# Designing a minibinder for the RGS domain of a Dictyostelium kinase

The target is the RGS domain of RGS domain-containing serine/threonine-protein kinase A from Dictyostelium discoideum.

Target sequence: KFIETITDPTTLNSFRSFMENTQSNENLEFFLEVKRFNTIQDQVLLKHTCDDIWRRFFDDLAVTQLCVESSLKKLINNRRENPTHSMFNEVLDLLLDDIVCDAFRNYISSPFNPEWK

Starting binder: MSEEEQREADRRYARAVAQRDYLARRIRGANRRFEGLGEEGKRRADELKERDQAIIDVLLREIAQHRRNRRAQ

Every structure and binding effect described here comes from a computer model, not from measurement.

## Trial 1

What happens when binder Phe34 (first helix) and His66 (second helix), neither in steady contact with the target, both change to Tyr?

Prediction: The modelled interface improves greatly, making this the current lead. Tyr34 rests against target Leu61, and binder Arg28, Asn31 and Arg32 gain contacts along the same loop. Tyr66 finds no partner, so Tyr34 seems the likelier contributor, though neither is tested alone.

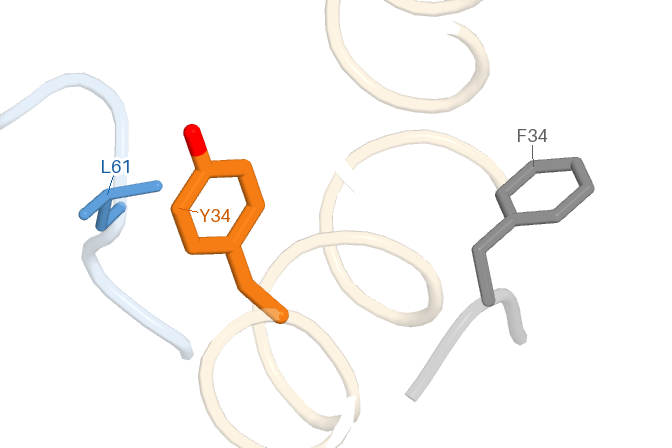
Phe34 to Tyr beside target Leu61, with the old binder overlaid on the new pose (old side chain gray, new orange, target blue). Here and below, any dashes link polar atoms that lie close in one sampled model; the discussion ignores those that don't recur across predictions.

## Trial 2

Binder Arg20, in the first helix, touches target Cys67 and forms a salt bridge with Asp98. What follows from Arg20 to Lys, plus Asp52 to Leu and Ile55 to Thr at noncontacting second-helix positions?

Prediction: The modelled interface deteriorates. Lys20 keeps both contacts and the other two remain unengaged, but binder Arg61 loses its salt bridge to target Glu69, a possible indirect cost.

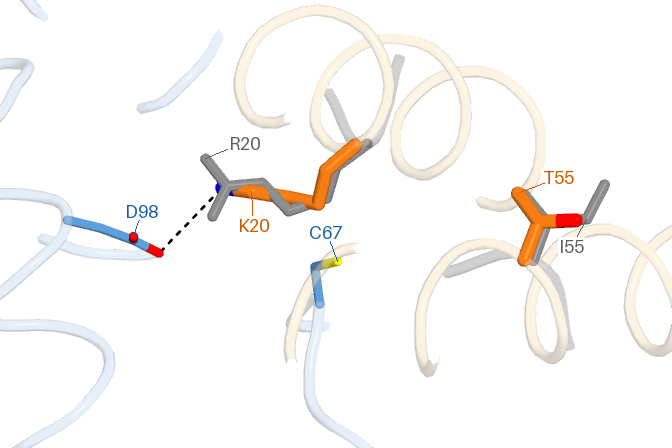
Arg20 to Lys and Ile55 to Thr, with target Cys67 and Asp98.

## Trial 3

Binder Ala24, like Arg20, touches target Cys67, while binder Asn31 hydrogen-bonds to the backbone of target Asp60 and Ala62. How do Arg20 to Tyr, Ala24 to Val and Asn31 to Thr fare?

Prediction: They are expected to reduce affinity. Tyr20 and Val24 both touch target Cys67, but position 20 loses its salt bridge. Thr31 trades two backbone partners for a hydrogen bond to target Gln65, perhaps loosening the hold on that loop.

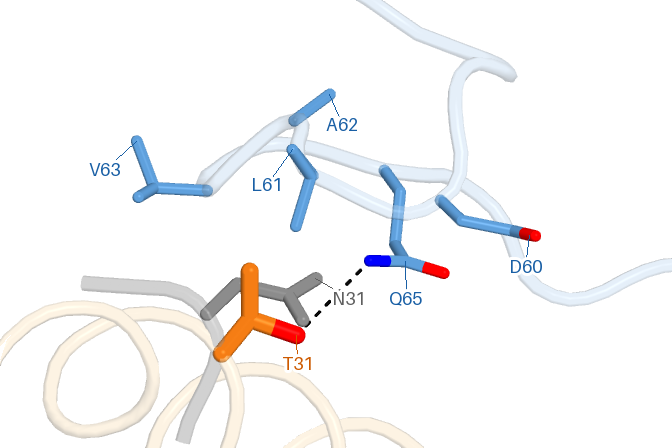
Asn31 to Thr, with target Asp60 through Val63 and Gln65.

## Trial 4

Binder Asp21 has no steady partner, and Tyr34 lies against target Leu61. What comes of Asp21 to Asn with Tyr34 to Pro?

Prediction: The pair is predicted to be damaging. Pro34 gives up the Leu61 contact and, lacking a backbone amide hydrogen, may disturb its helix.

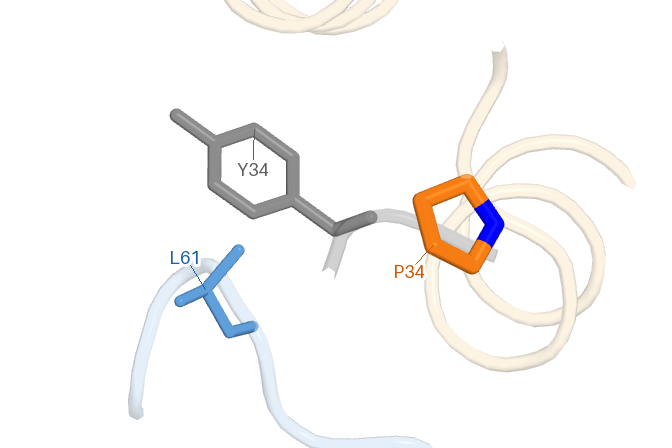
Tyr34 to Pro beside target Leu61.

## Trial 5

Binder Arg67, in the second helix, forms salt bridges with target Asp98 and Asp102, sharing Asp98 with binder Arg20. What do Arg20 to His and Arg67 to Asn do?

Prediction: The design is far less likely to bind, by the model, which cannot place it reliably. Removing two positive charges facing an acidic patch is a plausible cause.

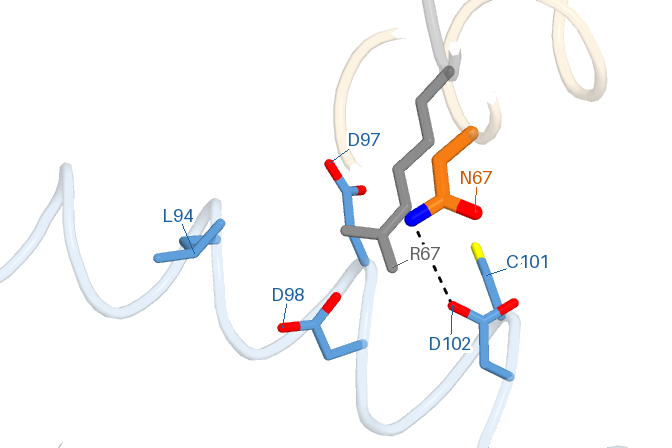
Arg67 to Asn, with target Asp97, Asp98 and Asp102.

## Trial 6

Binder Arg32 touches target Val63, while binder Lys49, in the second helix, grazes target Asp60 and Leu61. What if Arg32 to Glu and Lys49 to Ile accompany Arg20 to Lys?

Prediction: The combination is predicted to destabilize the complex severely, leaving no dependable binding geometry. Lys20 kept its contacts in trial 2, so suspicion falls on the other replacements, which make the binder more negative against an acidic target.

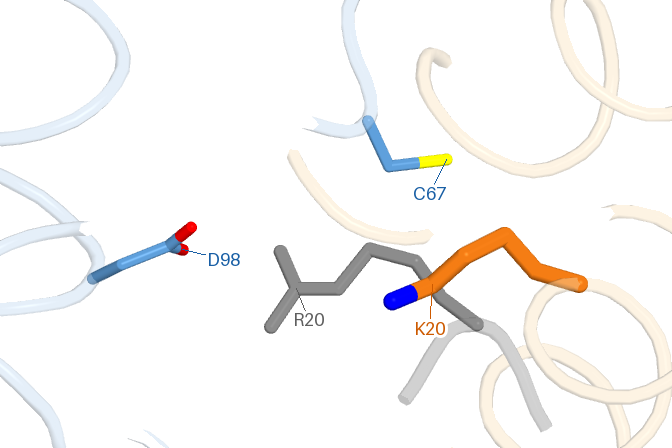
Arg20 to Lys, with target Cys67 and Asp98.

## Trial 7

Binder Asp57, in the second helix, touches target Glu69 and hydrogen-bonds to the side chain and backbone of Ser70. How does Asp57 to Gln fare with Arg67 to Asn at the acidic patch?

Prediction: The modelled interface deteriorates sharply, and the binder's placement becomes uncertain. Two polar anchors are probably lost. Both trials containing Asn67 fare badly, though neither isolates it.

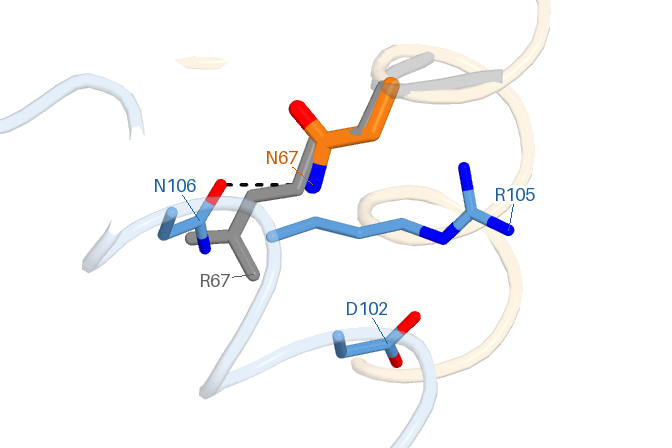
Arg67 to Asn, with target Asp102, Arg105 and Asn106, and the old binder overlaid on the new pose.

## Trial 8

Binder Arg20 pairs with target Asp98, and binder Lys49 only brushes target Asp60 and Leu61. What results from Arg20 to Tyr with Lys49 to His?

Prediction: These replacements are expected to enhance affinity and enter the current lead. Tyr20 lies against target Cys67 and hydrogen-bonds to its backbone, while His49 meets target Asp60. The salt bridge at position 20 thus looks dispensable, suggesting that trial 3 suffers from Val24 or Thr31.

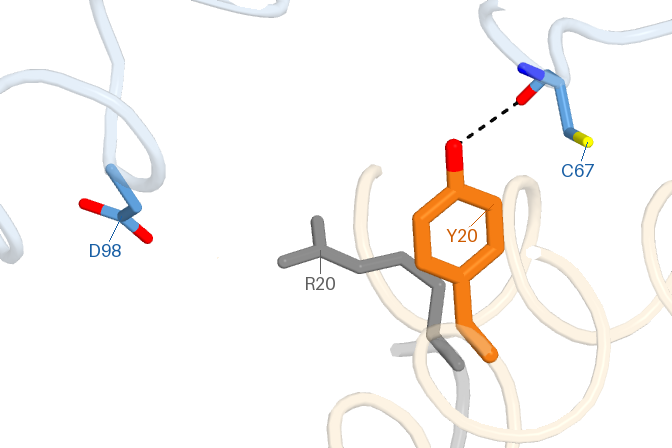
Arg20 to Tyr, with target Cys67 and Asp98.

## Trial 9

Binder Tyr20 now holds target Cys67, while Ile55 has no steady partner. What about Tyr20 to Lys with Ile55 to Thr?

Prediction: The pair is predicted to be tolerated, and the current lead stays. Lys20 exchanges the backbone hydrogen bond for a salt bridge to target Asp98, possibly an even trade. Thr55 remains unengaged.

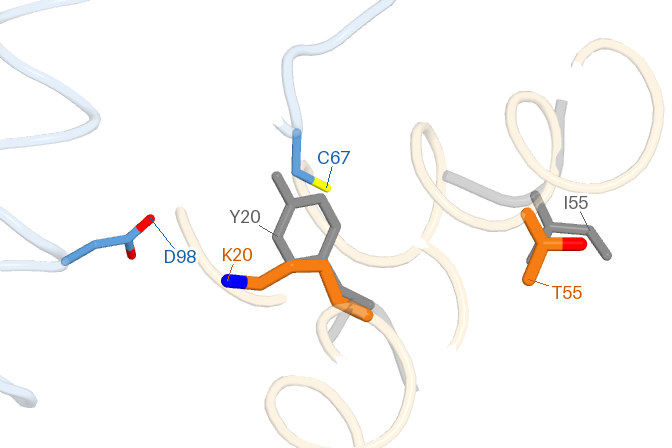
Tyr20 to Lys and Ile55 to Thr, with target Cys67 and Asp98.

## Trial 10

Binder Gly38 sits in the loop between the helices without a target partner, and His49 touches target Asp60. What if Tyr20 to Lys comes with Gly38 to Asp and His49 to Lys?

Prediction: The set is predicted to be slightly advantageous and becomes the current lead. Lys20 pairs with target Asp98, and Lys49 hydrogen-bonds to the backbone of target Asp60. Asp38 makes no lasting contact, and the small gain cannot be assigned to one replacement.

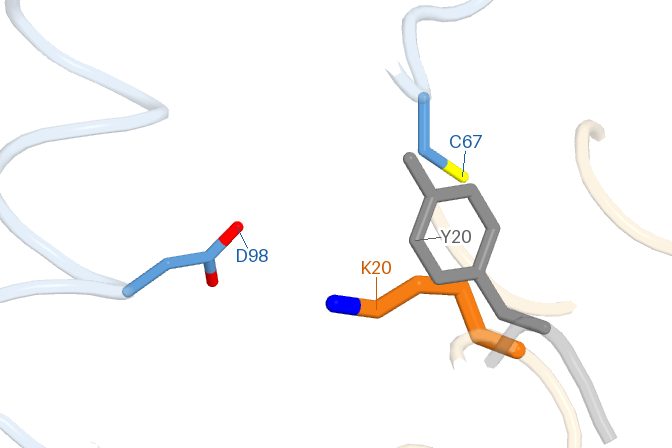
Tyr20 to Lys, with target Cys67 and Asp98.

## Trial 11

Binder Leu60, in the second helix, nestles against target Cys67, Val68 and Glu69, while binder Asp57 holds target Ser70. How do Asp57 to Gln and Leu60 to Tyr fare?

Prediction: They are expected to reduce affinity greatly. Gln57 loses both hydrogen bonds to Ser70. Tyr60 reaches target Leu94 and Asp98 but leaves Val68 and Glu69, so larger side chains may fit this loop poorly.

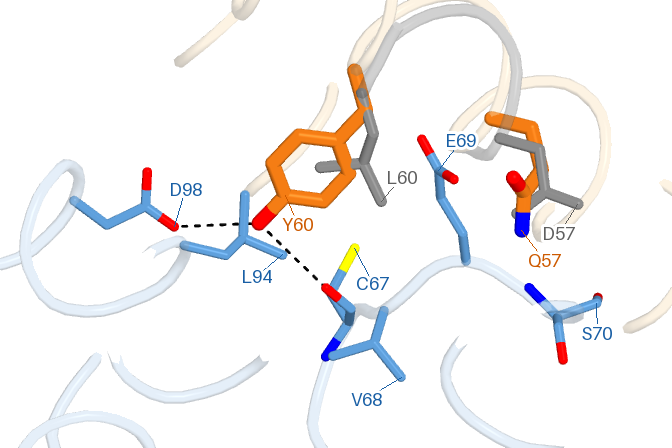
Leu60 to Tyr and Asp57 to Gln, with target Cys67 through Ser70, Leu94 and Asp98.

## Trial 12

Binder Arg25 (first helix) touches target Gln23, and binder Gln53 (second helix) hydrogen-bonds to the backbone of target Val68. What if both change to Lys?

Prediction: The design is less likely to bind, by the model. Lys25 keeps its contact, but Lys53 switches to a salt bridge with target Asp60, which may not repay the lost backbone bond.

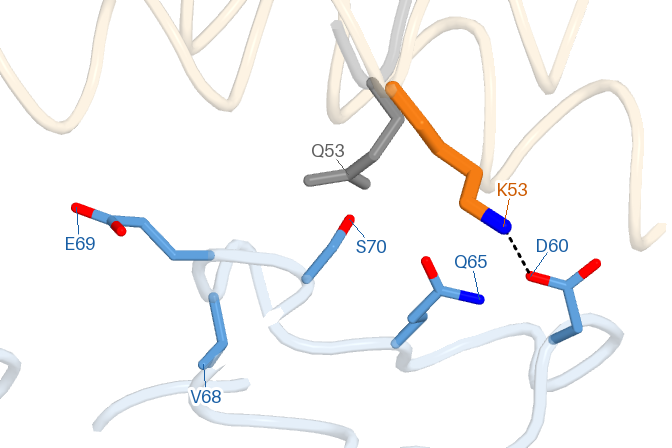
Gln53 to Lys, with target Asp60, Gln65 and Val68.

## Trial 13

Binder Ile27, in the first helix, skims target Gln65. What does Ile27 to His do alongside Gln53 to Tyr, at the contact with target Val68?

Prediction: The modelled interface is about as good, and neither replacement is kept. His27 hydrogen-bonds to Gln65, and Tyr53 preserves the Val68 backbone bond. Losses elsewhere, including binder Lys20's salt bridge, may offset any gain.

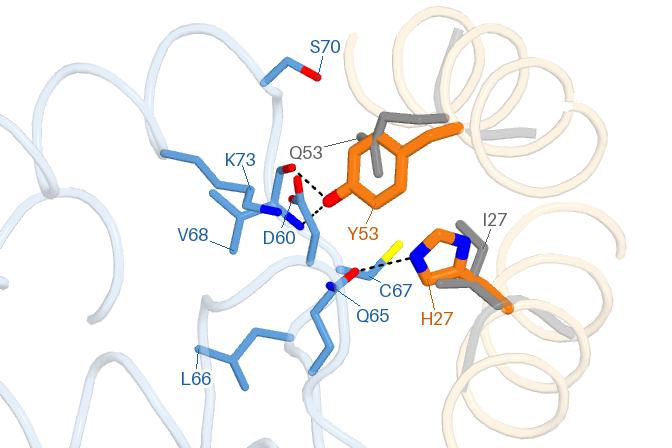
Gln53 to Tyr and Ile27 to His, with target Gln65 through Val68.

## Trial 14

Binder Lys20 contacts target Cys67 and Asp98, while Ile27 sits at the interface's edge. What follows from Lys20 to Arg with Ile27 to Leu?

Prediction: Expected affinity is essentially unchanged, so the current lead stands. Arg20 keeps the same partners and Leu27 stays peripheral, consistent with their conserved chemistry.

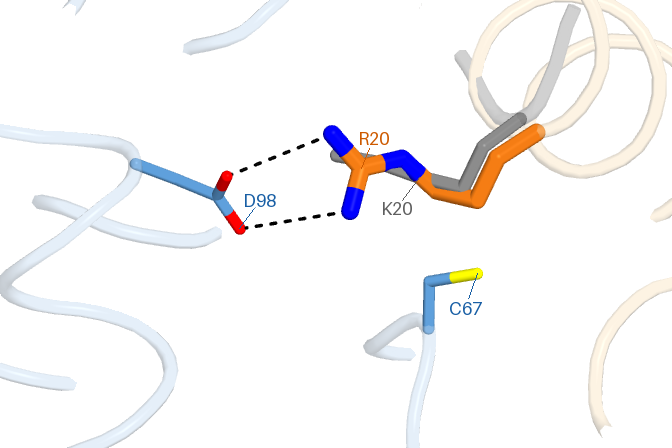
Lys20 to Arg, with target Cys67 and Asp98.

## Trial 15

Binder Arg28 forms a salt bridge with target Glu26 and, with binder Asn31 and Arg32, grips the target loop from Asp60 to Gln65. What do Arg28 to Ile, Asn31 to Leu and Arg32 to Leu do?

Prediction: They are predicted to be highly damaging, and no reliable arrangement of the complex emerges. These hydrocarbon side chains cannot supply the salt bridge or hydrogen bonds, which probably explains the loss.

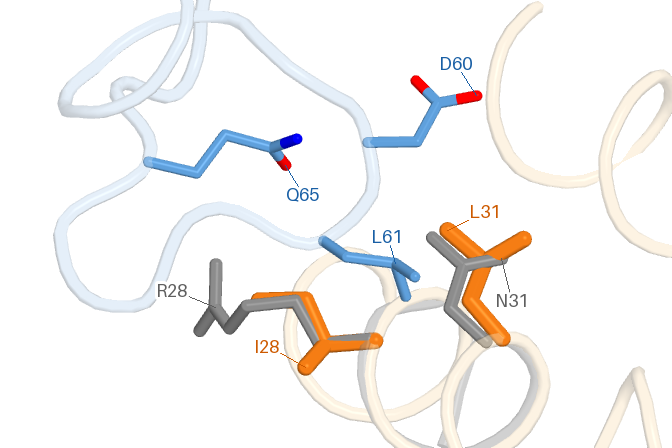
Asn31 to Leu and Arg28 to Ile, with target Asp60, Leu61 and Gln65, and the old binder overlaid on the new pose.

## What this target wants

The best design comes from trial 10 and carries Arg20 to Lys, Phe34 to Tyr, Gly38 to Asp and His66 to Tyr. Its modelled interface is far better than the starting one, though predicted with only moderate confidence.

Final binder: MSEEEQREADRRYARAVAQKDYLARRIRGANRRYEGLDEEGKRRADELKERDQAIIDVLLREIAQYRRNRRAQ

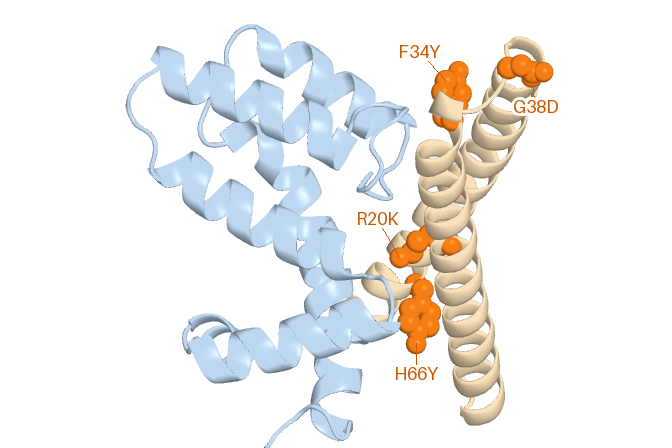
The final complex, with the target pale blue, the binder pale orange and side chains that differ from the start as orange spheres.

The predictions favor a binder that hydrogen-bonds to the target backbone between Asp60 and Ser70, using binder Arg28, Asn31, Gln53 and Asp57. They also favor binder Tyr34 against target Leu61, binder Leu60 against target Cys67, and a positive binder Arg67 facing target Asp98 and Asp102. Binder position 20 accepts Lys, Arg or Tyr in suitable combinations, each touching target Cys67.

Because the replacements come in groups, individual roles remain inferences. The predictions nevertheless argue against stripping several positive charges from the interface, swapping polar anchors for hydrophobic residues, enlarging binder positions 57 and 60 together, or putting proline at position 34.